Biochemist: The target is pyridoxamine 5'-phosphate oxidase from Heliobacterium.

Target sequence: MKEAIEFLNAHKTGCFATVENGKPRVRPWAFMLEDGGKFWFCTANNKDVYRQLKENPHMEFTSWEVFTIFRISGEVKFSQDIEMKKKILEENPGLKSLYGANDPVFEIFYLEHGNISFAGKTYEF

Starting minibinder sequence: GRVMSAENRRLFDELREEFPEVDFLQFYVNLISYYDVDGDPGSLTEEQVETFISMLKDAQKSIDANR

Predicted complex (target, then binder):
């Protein structure tokens, strides 16, 4: 699992899948950070992704480099943790041009349990 | 702007070369997600391009500070 997380931190950009009315939706997306076994992402609460995840928390994210593929899936939870919002902004500093930690539209969410697929191995967490 | 389509593409090529240490794709994906746009640089407004430049500069400042 350590190698999968190292790959994810080196390849944060990929595709993010959600469910809308029983149908798949997918778009380019970015992973933010892993901390304490939680895999963090962010969005704005006026976006389709936010609404879709609130209605159905199932997601999958994939990123890759050439022949190496990473996938993570599970059910997300949203958080109002101001210290984690600050940490996400500090570790992804370009985001500060878009969000402040106290912006009411800035939402963070995470996976704490789910599945990772990496380099031919599958991990449950 | 639409009139600035070719200029935006050339500018983005130049920006990518100017900030080689920044994860350019990550910040571009965050920008297009924030503005809910299709990701064609030619369709970005001047304000959106200026925001992206600020994102790259902030990322570079963080990289410089951690050296």
């Amino acid at each position: 699992m350590k190698e999968a997380i190292e790959f994810l931190n080196a390849h944060k950009t990929g595709c993010f899948a959600t469910v809308e009315n029983g149908k798949p939706r997918v778009r380019p997306w970015a992973f933010m950070l892993e901390d304490g076994g939680k895999f963090w992402f962010c969005t704005a609460n006026n976006k389709d992704v936010y609404r879709q995840l609130k209605e159905n928390p199932h997601m999958e994210f994939t990123s890759w480099e050439v022949f190496t593929i990473f996938r993570i899936s599970g059910e997300v939870k949203f958080s109002q943790d101001i210290e984690m919002k600050k940490k996400i902004l500090e570790e992804n500093p370009g985001l500060k041009s878009l969000y402040g930690a106290n912006d009411p539209v800035f939402e963070i969410f995470y996976l704490e349990h789910g599945n990772i697929s990496f380099a031919g191995k599958t991990y449950e967490f | 702007g639409r009139v600035m389509s070719a200029e935006n593409r050339r500018l983005f090529d130049e920006l990518r070369e100017e900030f080689p240490e920044v994860d350019f794709l990550q910040f571009y994906v965050n920008l297009i997600s924030y503005y809910d746009v299709d990701g064609d640089p030619g369709s970005l407004t001047e304000e959106q391009v200026e925001t992206f430049i600020s994102m790259l500069k902030d990322a570079q400042k963080s990289i410089d500070a951690n050296r």

Structural biologist: All structures and outcomes here are computed predictions, not measurements.

Biochemist: True or false: the binder mutant L25F is predicted to bind less tightly than the starting design.

Structural biologist: False; predicted binding is roughly equal. With either leucine or the larger aromatic ring at this position in helix 2, the binder cannot be placed reliably on the target, so there are no contacts to compare. We keep the starting design.

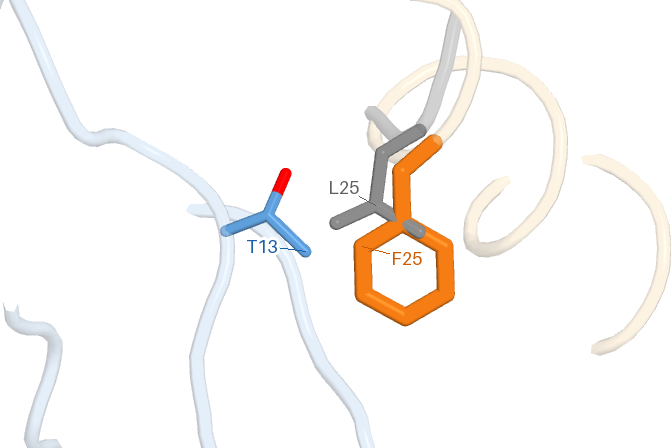
Binder replacement L25F with target T13, showing the old side chain in gray, the new one in orange and the target residue in blue. Dashes in these pictures mark polar contacts in a single prediction; some don't hold up in repeat predictions, and the text doesn't count them.

Biochemist: Is predicted binding worse or better with T51A?

Structural biologist: Neither; it is about the same. Alanine generally suits a helix better than threonine does, but this replacement in helix 3 leaves the binding mode unresolved. T51 stays.

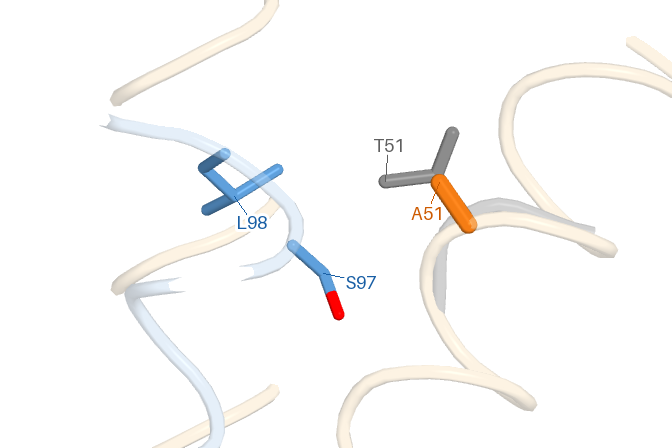
Binder replacement T51A with target S97 and L98.

Biochemist: Will D23T let the modelled binder engage the target more strongly?

Structural biologist: No, less strongly, by prediction. It removes a negative charge from a binder loop, but neither version docks convincingly, so contacts cannot explain the decline. D23 stays.

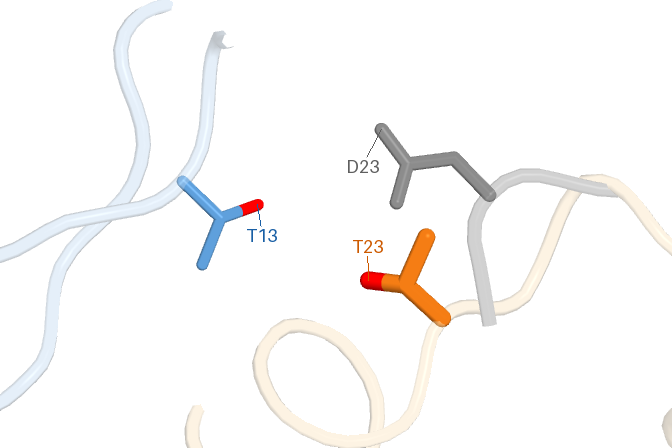
Binder replacement D23T with target T13.

Biochemist: Is the D58L mutant predicted to bind more strongly?

Structural biologist: Yes, it appears to. The binder now takes up a defined position, with L58 in helix 3 resting against target K96 and S97. Leucine may suit the hydrocarbon part of that lysine, and it is easier to bury than a charged aspartate. This becomes the best design so far.

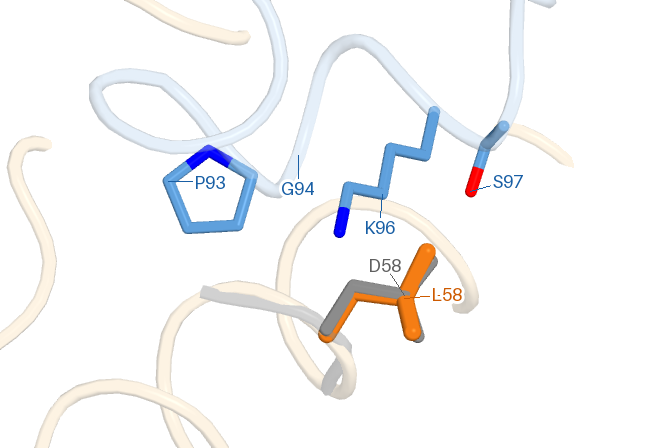
Binder replacement D58L with target P93, G94, K96 and S97.

Biochemist: True or false: adding L25A to that design weakens predicted binding.

Structural biologist: False; it is roughly unchanged. Binder L25 touches target T13, and alanine does too, suggesting that the rest of the leucine contributes little. The replacement is not carried forward.

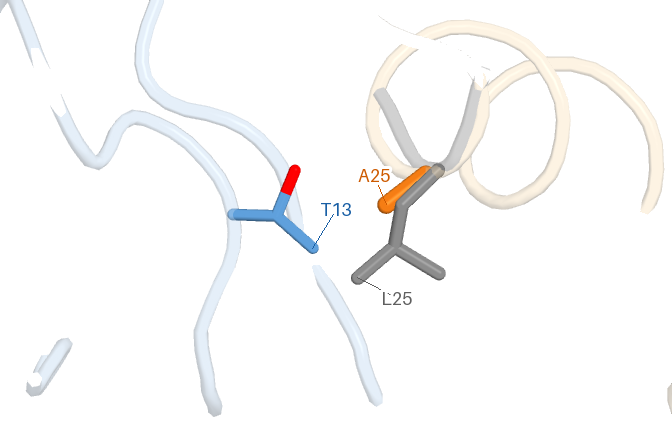
Binder replacement L25A with target T13.

Biochemist: Is computed binding worse or better with Y34S?

Structural biologist: Much worse. Binder Y34, in helix 2, lies against target L98 and Y99 while its backbone hydrogen-bonds to target K47. With serine, the binder no longer has a reliable placement. A small polar group probably cannot cover the nonpolar surface that the ring does. We keep tyrosine.

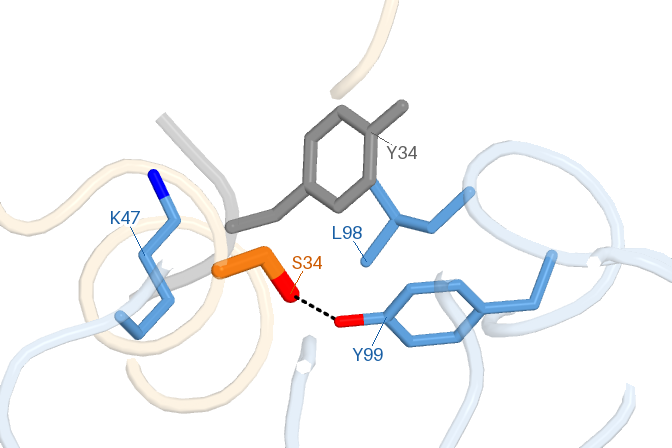
Binder replacement Y34S with target K47, L98 and Y99.

Biochemist: Should we expect A59E to let the binder engage more strongly?

Structural biologist: Yes, the prediction is for stronger binding. Binder A59, in helix 3, only grazes target P93 and G94. Glutamate packs against both and hydrogen-bonds to the G94 backbone. Its reach probably helps, and exposed backbone NH groups near the start of a helix are good partners for a carboxylate. A59E joins D58L in the best design so far.

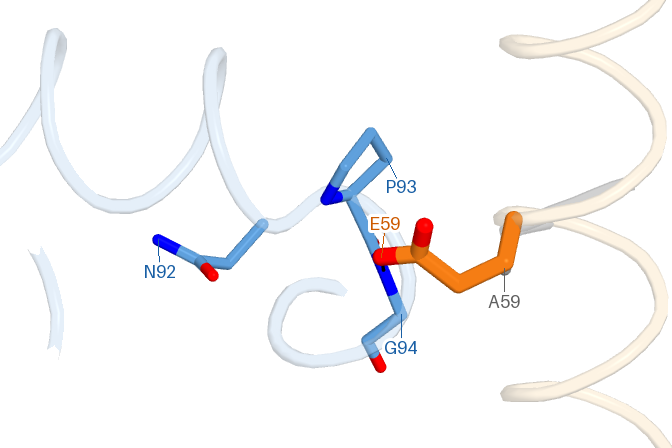
Binder replacement A59E with target N92, P93 and G94.

Biochemist: True or false: the M55T mutant is predicted to bind less tightly than the best design so far.

Structural biologist: True, less tightly. Binder M55, in helix 3, spans target G94, S97 and L98, with a backbone hydrogen bond to S97. Threonine hydrogen-bonds to S97 and the G94 backbone but packs only against G94, and binder S54 loses its bond to target S97. The new polar contact apparently cannot make up for those losses. Methionine stays.

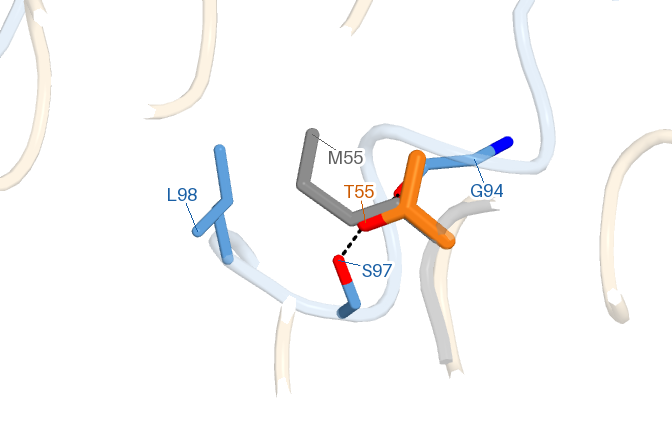
Binder replacement M55T with target G94, S97 and L98.

Biochemist: Is predicted binding worse or better with L58Y+E59L+S62L?

Structural biologist: Far worse. In helix 3, binder L58 meets target K96 and S97, binder E59 meets target P93 and G94, and binder S62 also touches P93. The mutant has no dependable docking arrangement. Leucine cannot make the glutamate's side-chain hydrogen bond, and the bulkier neighbors might crowd the target helix, but no single replacement can be blamed. None is kept.

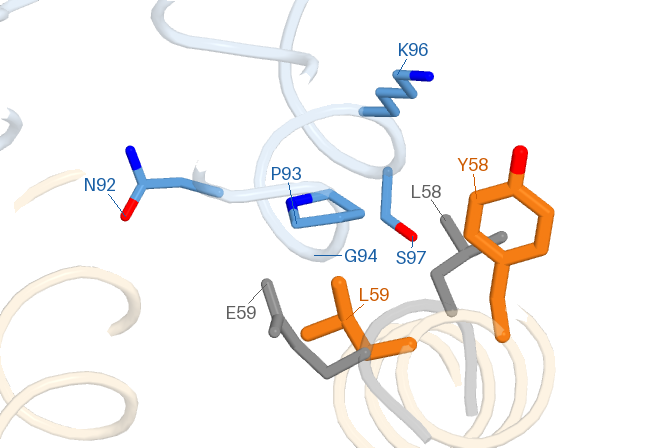
Binder replacements L58Y and E59L, overlaid on the earlier design's pose, with target N92, P93, G94, K96 and S97.

Biochemist: Will N30L give stronger engagement in the prediction?

Structural biologist: Yes, stronger. Binder N30, in helix 2, contacts only target L95, whereas leucine reaches target A30 and M32 as well. That nonpolar patch plausibly prefers a hydrocarbon to an amide. Elsewhere, binder Q26 gains packing against target K12 and a hydrogen bond to the target F31 backbone, and binder L58 picks up target P93. N30L is carried forward.

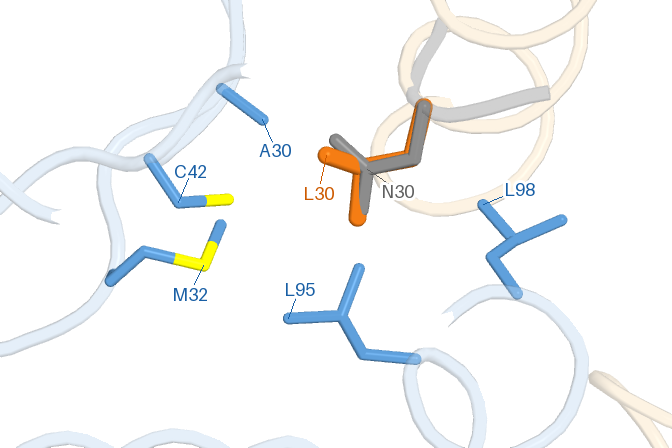
Binder replacement N30L with target A30, M32, C42, L95 and L98.

Biochemist: Is the V29H mutant predicted to bind more strongly?

Structural biologist: No, it appears to bind more weakly. Binder V29, in helix 2, nestles among target T13, P28 and W29, while histidine retains only P28. The compact, branched valine seems to fit here better than a larger polar ring, so it stays.

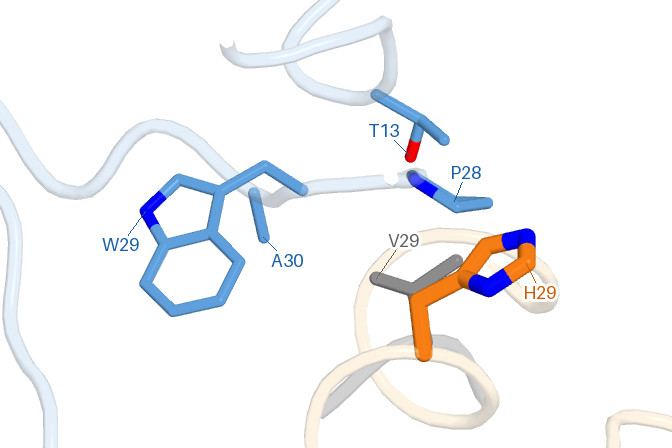
Binder replacement V29H with target T13, P28, W29 and A30.

Biochemist: True or false: Y34M lowers the expected affinity.

Structural biologist: True, and by a lot. Binder Y34 has its contacts with target K47, L98 and Y99, but with methionine the whole binding mode becomes uncertain. Since serine also fares badly, neither a hydroxyl nor a flexible hydrophobic chain seems enough to stand in for tyrosine. Y34 remains.

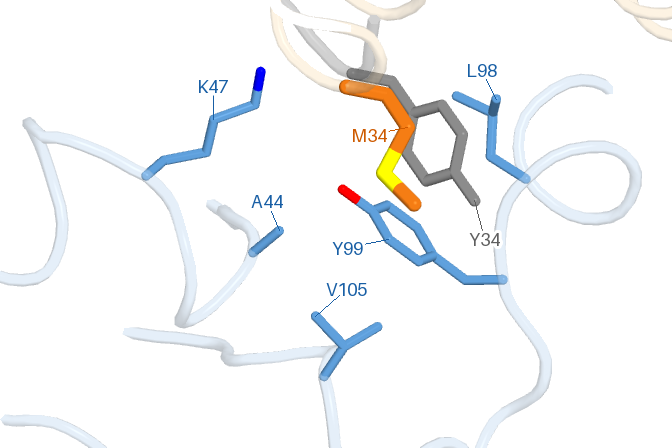
Binder replacement Y34M with target A44, K47, L98, Y99 and V105.

Biochemist: Is modelled binding worse or better with D36T+T51A+E59P?

Structural biologist: Much worse. Binder D36, in a loop, forms a salt bridge with target K47, binder T51 just brushes target S97 and L98, and binder E59 bonds to the target G94 backbone. The mutant cannot be positioned with confidence. Threonine lacks the charge for that salt bridge, and proline both removes the carboxylate and may distort helix 3. These effects cannot be separated, although T51A alone makes little difference to the starting design. All three are dropped.

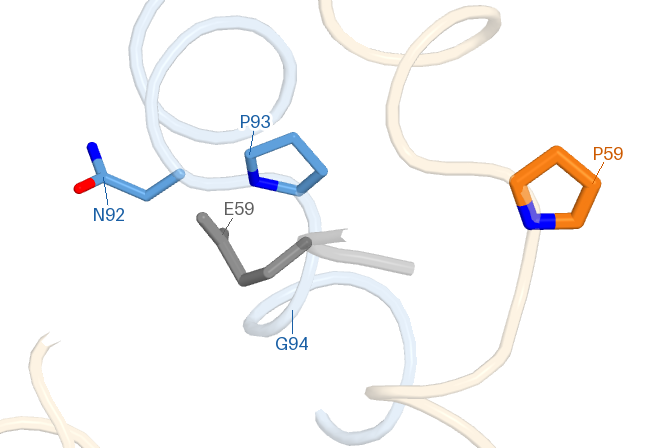
Binder replacement E59P, overlaid on the earlier design's pose, with target N92, P93 and G94.

Biochemist: Will L25T let the modelled binder engage more strongly?

Structural biologist: No, about as strongly, by prediction. Threonine touches target T13 just as leucine does, so this contact seems to tolerate a smaller, more polar residue. The best design so far is unchanged.

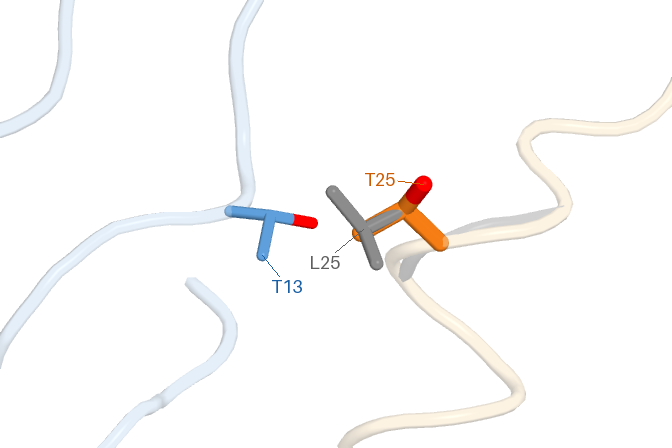
Binder replacement L25T with target T13.

Biochemist: Is the S33N mutant predicted to bind more strongly?

Structural biologist: Yes, it appears stronger. Binder S33, in helix 2, hardly reaches target W29 and K47. Asparagine settles against W29 and hydrogen-bonds to the target P28 backbone. The longer side chain probably closes a gap while bringing its amide to a polar partner. We carry S33N forward.

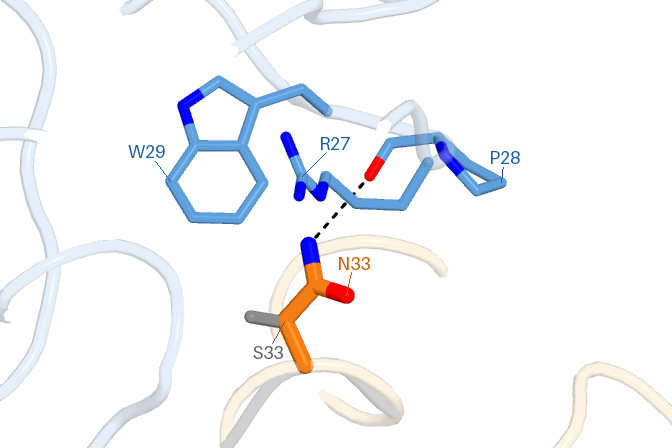
Binder replacement S33N with target R27, P28 and W29.

Biochemist: True or false: in this updated design, L25A is predicted to loosen binding.

Structural biologist: False; the two are roughly equal in the prediction. As before, both leucine and alanine contact target T13, and the intervening replacements do not seem to make size matter here. L25 stays.

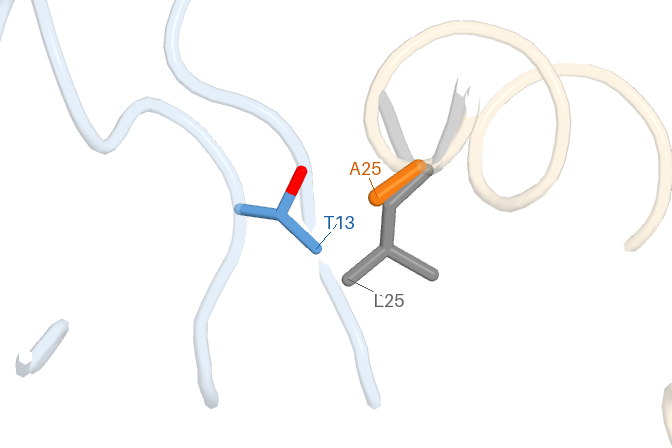
Binder replacement L25A with target T13.

Biochemist: Is predicted binding worse or better with Y34M in this background?

Structural biologist: Far worse. This time methionine keeps the backbone hydrogen bond to target K47 and the packing against target L98 and Y99, so the contact partners do not explain the loss. A flat, rigid ring may simply fit them better than a flexible chain. We retain tyrosine.

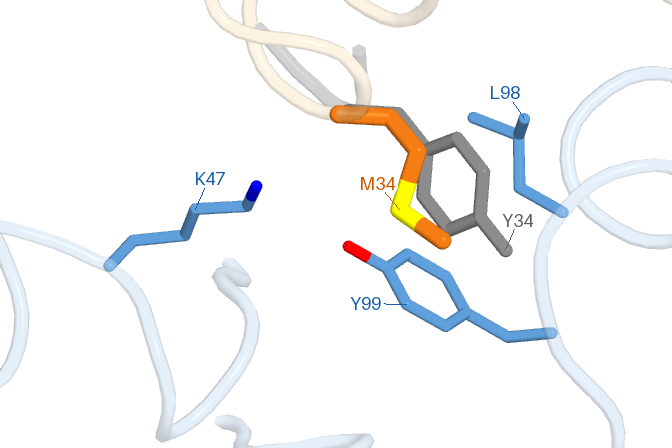
Binder replacement Y34M with target K47, L98 and Y99.

Biochemist: Will L31K strengthen the computed interaction?

Structural biologist: No, it greatly weakens predicted binding. Binder L31, in helix 2, makes only glancing contact with target L98, yet lysine leaves the binder without a clear placement. So slight a contact hardly accounts for that. The leucine may instead support the binder's own fold, where a charge would be costly. It stays.

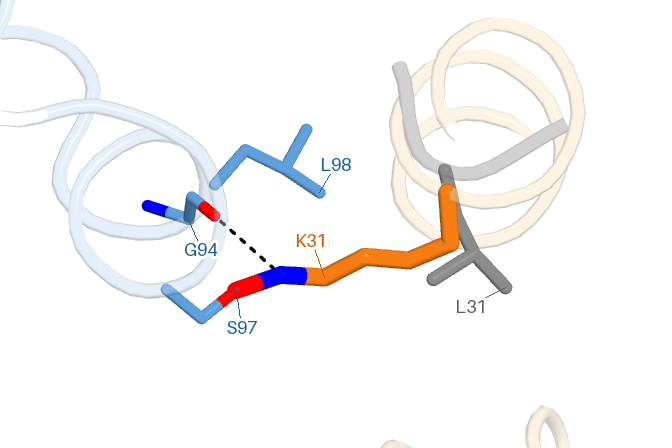
Binder replacement L31K with target G94, S97 and L98.

Biochemist: Is the Q26K+F27D+N66R mutant predicted to bind more strongly?

Structural biologist: Yes, it appears to. In helix 2, binder K26 keeps the glutamine's packing against target K12 and its hydrogen bond to target N92. However, it loses the bonds to target T13 and F31 and puts a positive charge near that of K12. Binder F27 lies against target N92 and G94, whereas D27 only skims G94. Binder position 66, in helix 3, makes no lasting target contact either way. These contacts do not explain the gain, and no one replacement can take the credit. All three are kept.

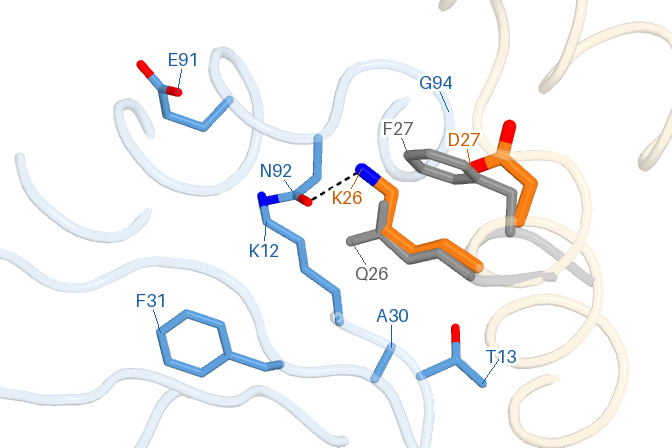
Binder replacements Q26K and F27D with target residues including K12, T13, F31, N92 and G94.

Biochemist: Which design is best overall?

Structural biologist: That one, which carries Q26K+F27D+N30L+S33N+D58L+A59E+N66R. It is predicted to bind far better than the starting design, with a confidently modelled interface.

Final sequence: GRVMSAENRRLFDELREEFPEVDFLKDYVLLINYYDVDGDPGSLTEEQVETFISMLKLEQKSIDARR

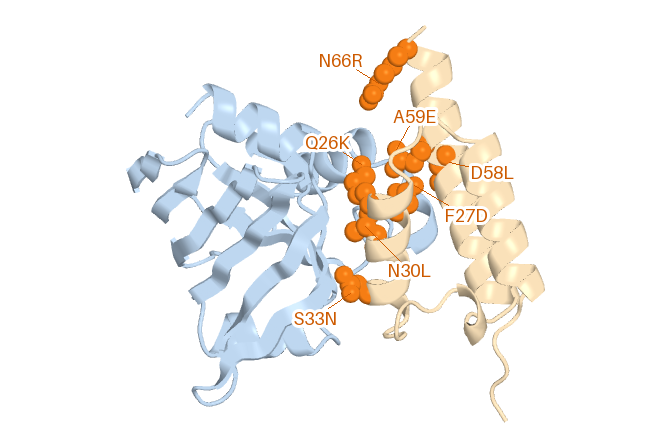
The whole final complex, with the target in pale blue, the binder in pale orange and side chains that differ from the start as orange spheres.

Biochemist: What does this target want from a binder?

Structural biologist: The predictions favor two helices that combine nonpolar packing with hydrogen bonds to the target backbone. On binder helix 2, that means a compact valine at 29 against target T13, P28 and W29, and a leucine at 30 against target A30, M32 and L95. Asparagine at 33 reaches the target P28 backbone, and tyrosine at 34 covers target L98 and Y99. In the following loop, binder D36 pairs with target K47, though its contribution is not isolated.

On binder helix 3, they favor methionine at 55 and leucine at 58 along the target helix from P93 to L98, with glutamate at 59 bonding to the target G94 backbone. Binder S54 and S62 add contacts with target S97 and P93, respectively. Binder position 25 is tolerant, while K26, D27 and R66 are supported only as a set.

The predictions argue against serine or methionine at binder position 34, histidine at 29, threonine at 23 or 55, and lysine at 31, even though L31 scarcely meets the target. They also disfavor both combinations that remove E59 along with other interface residues.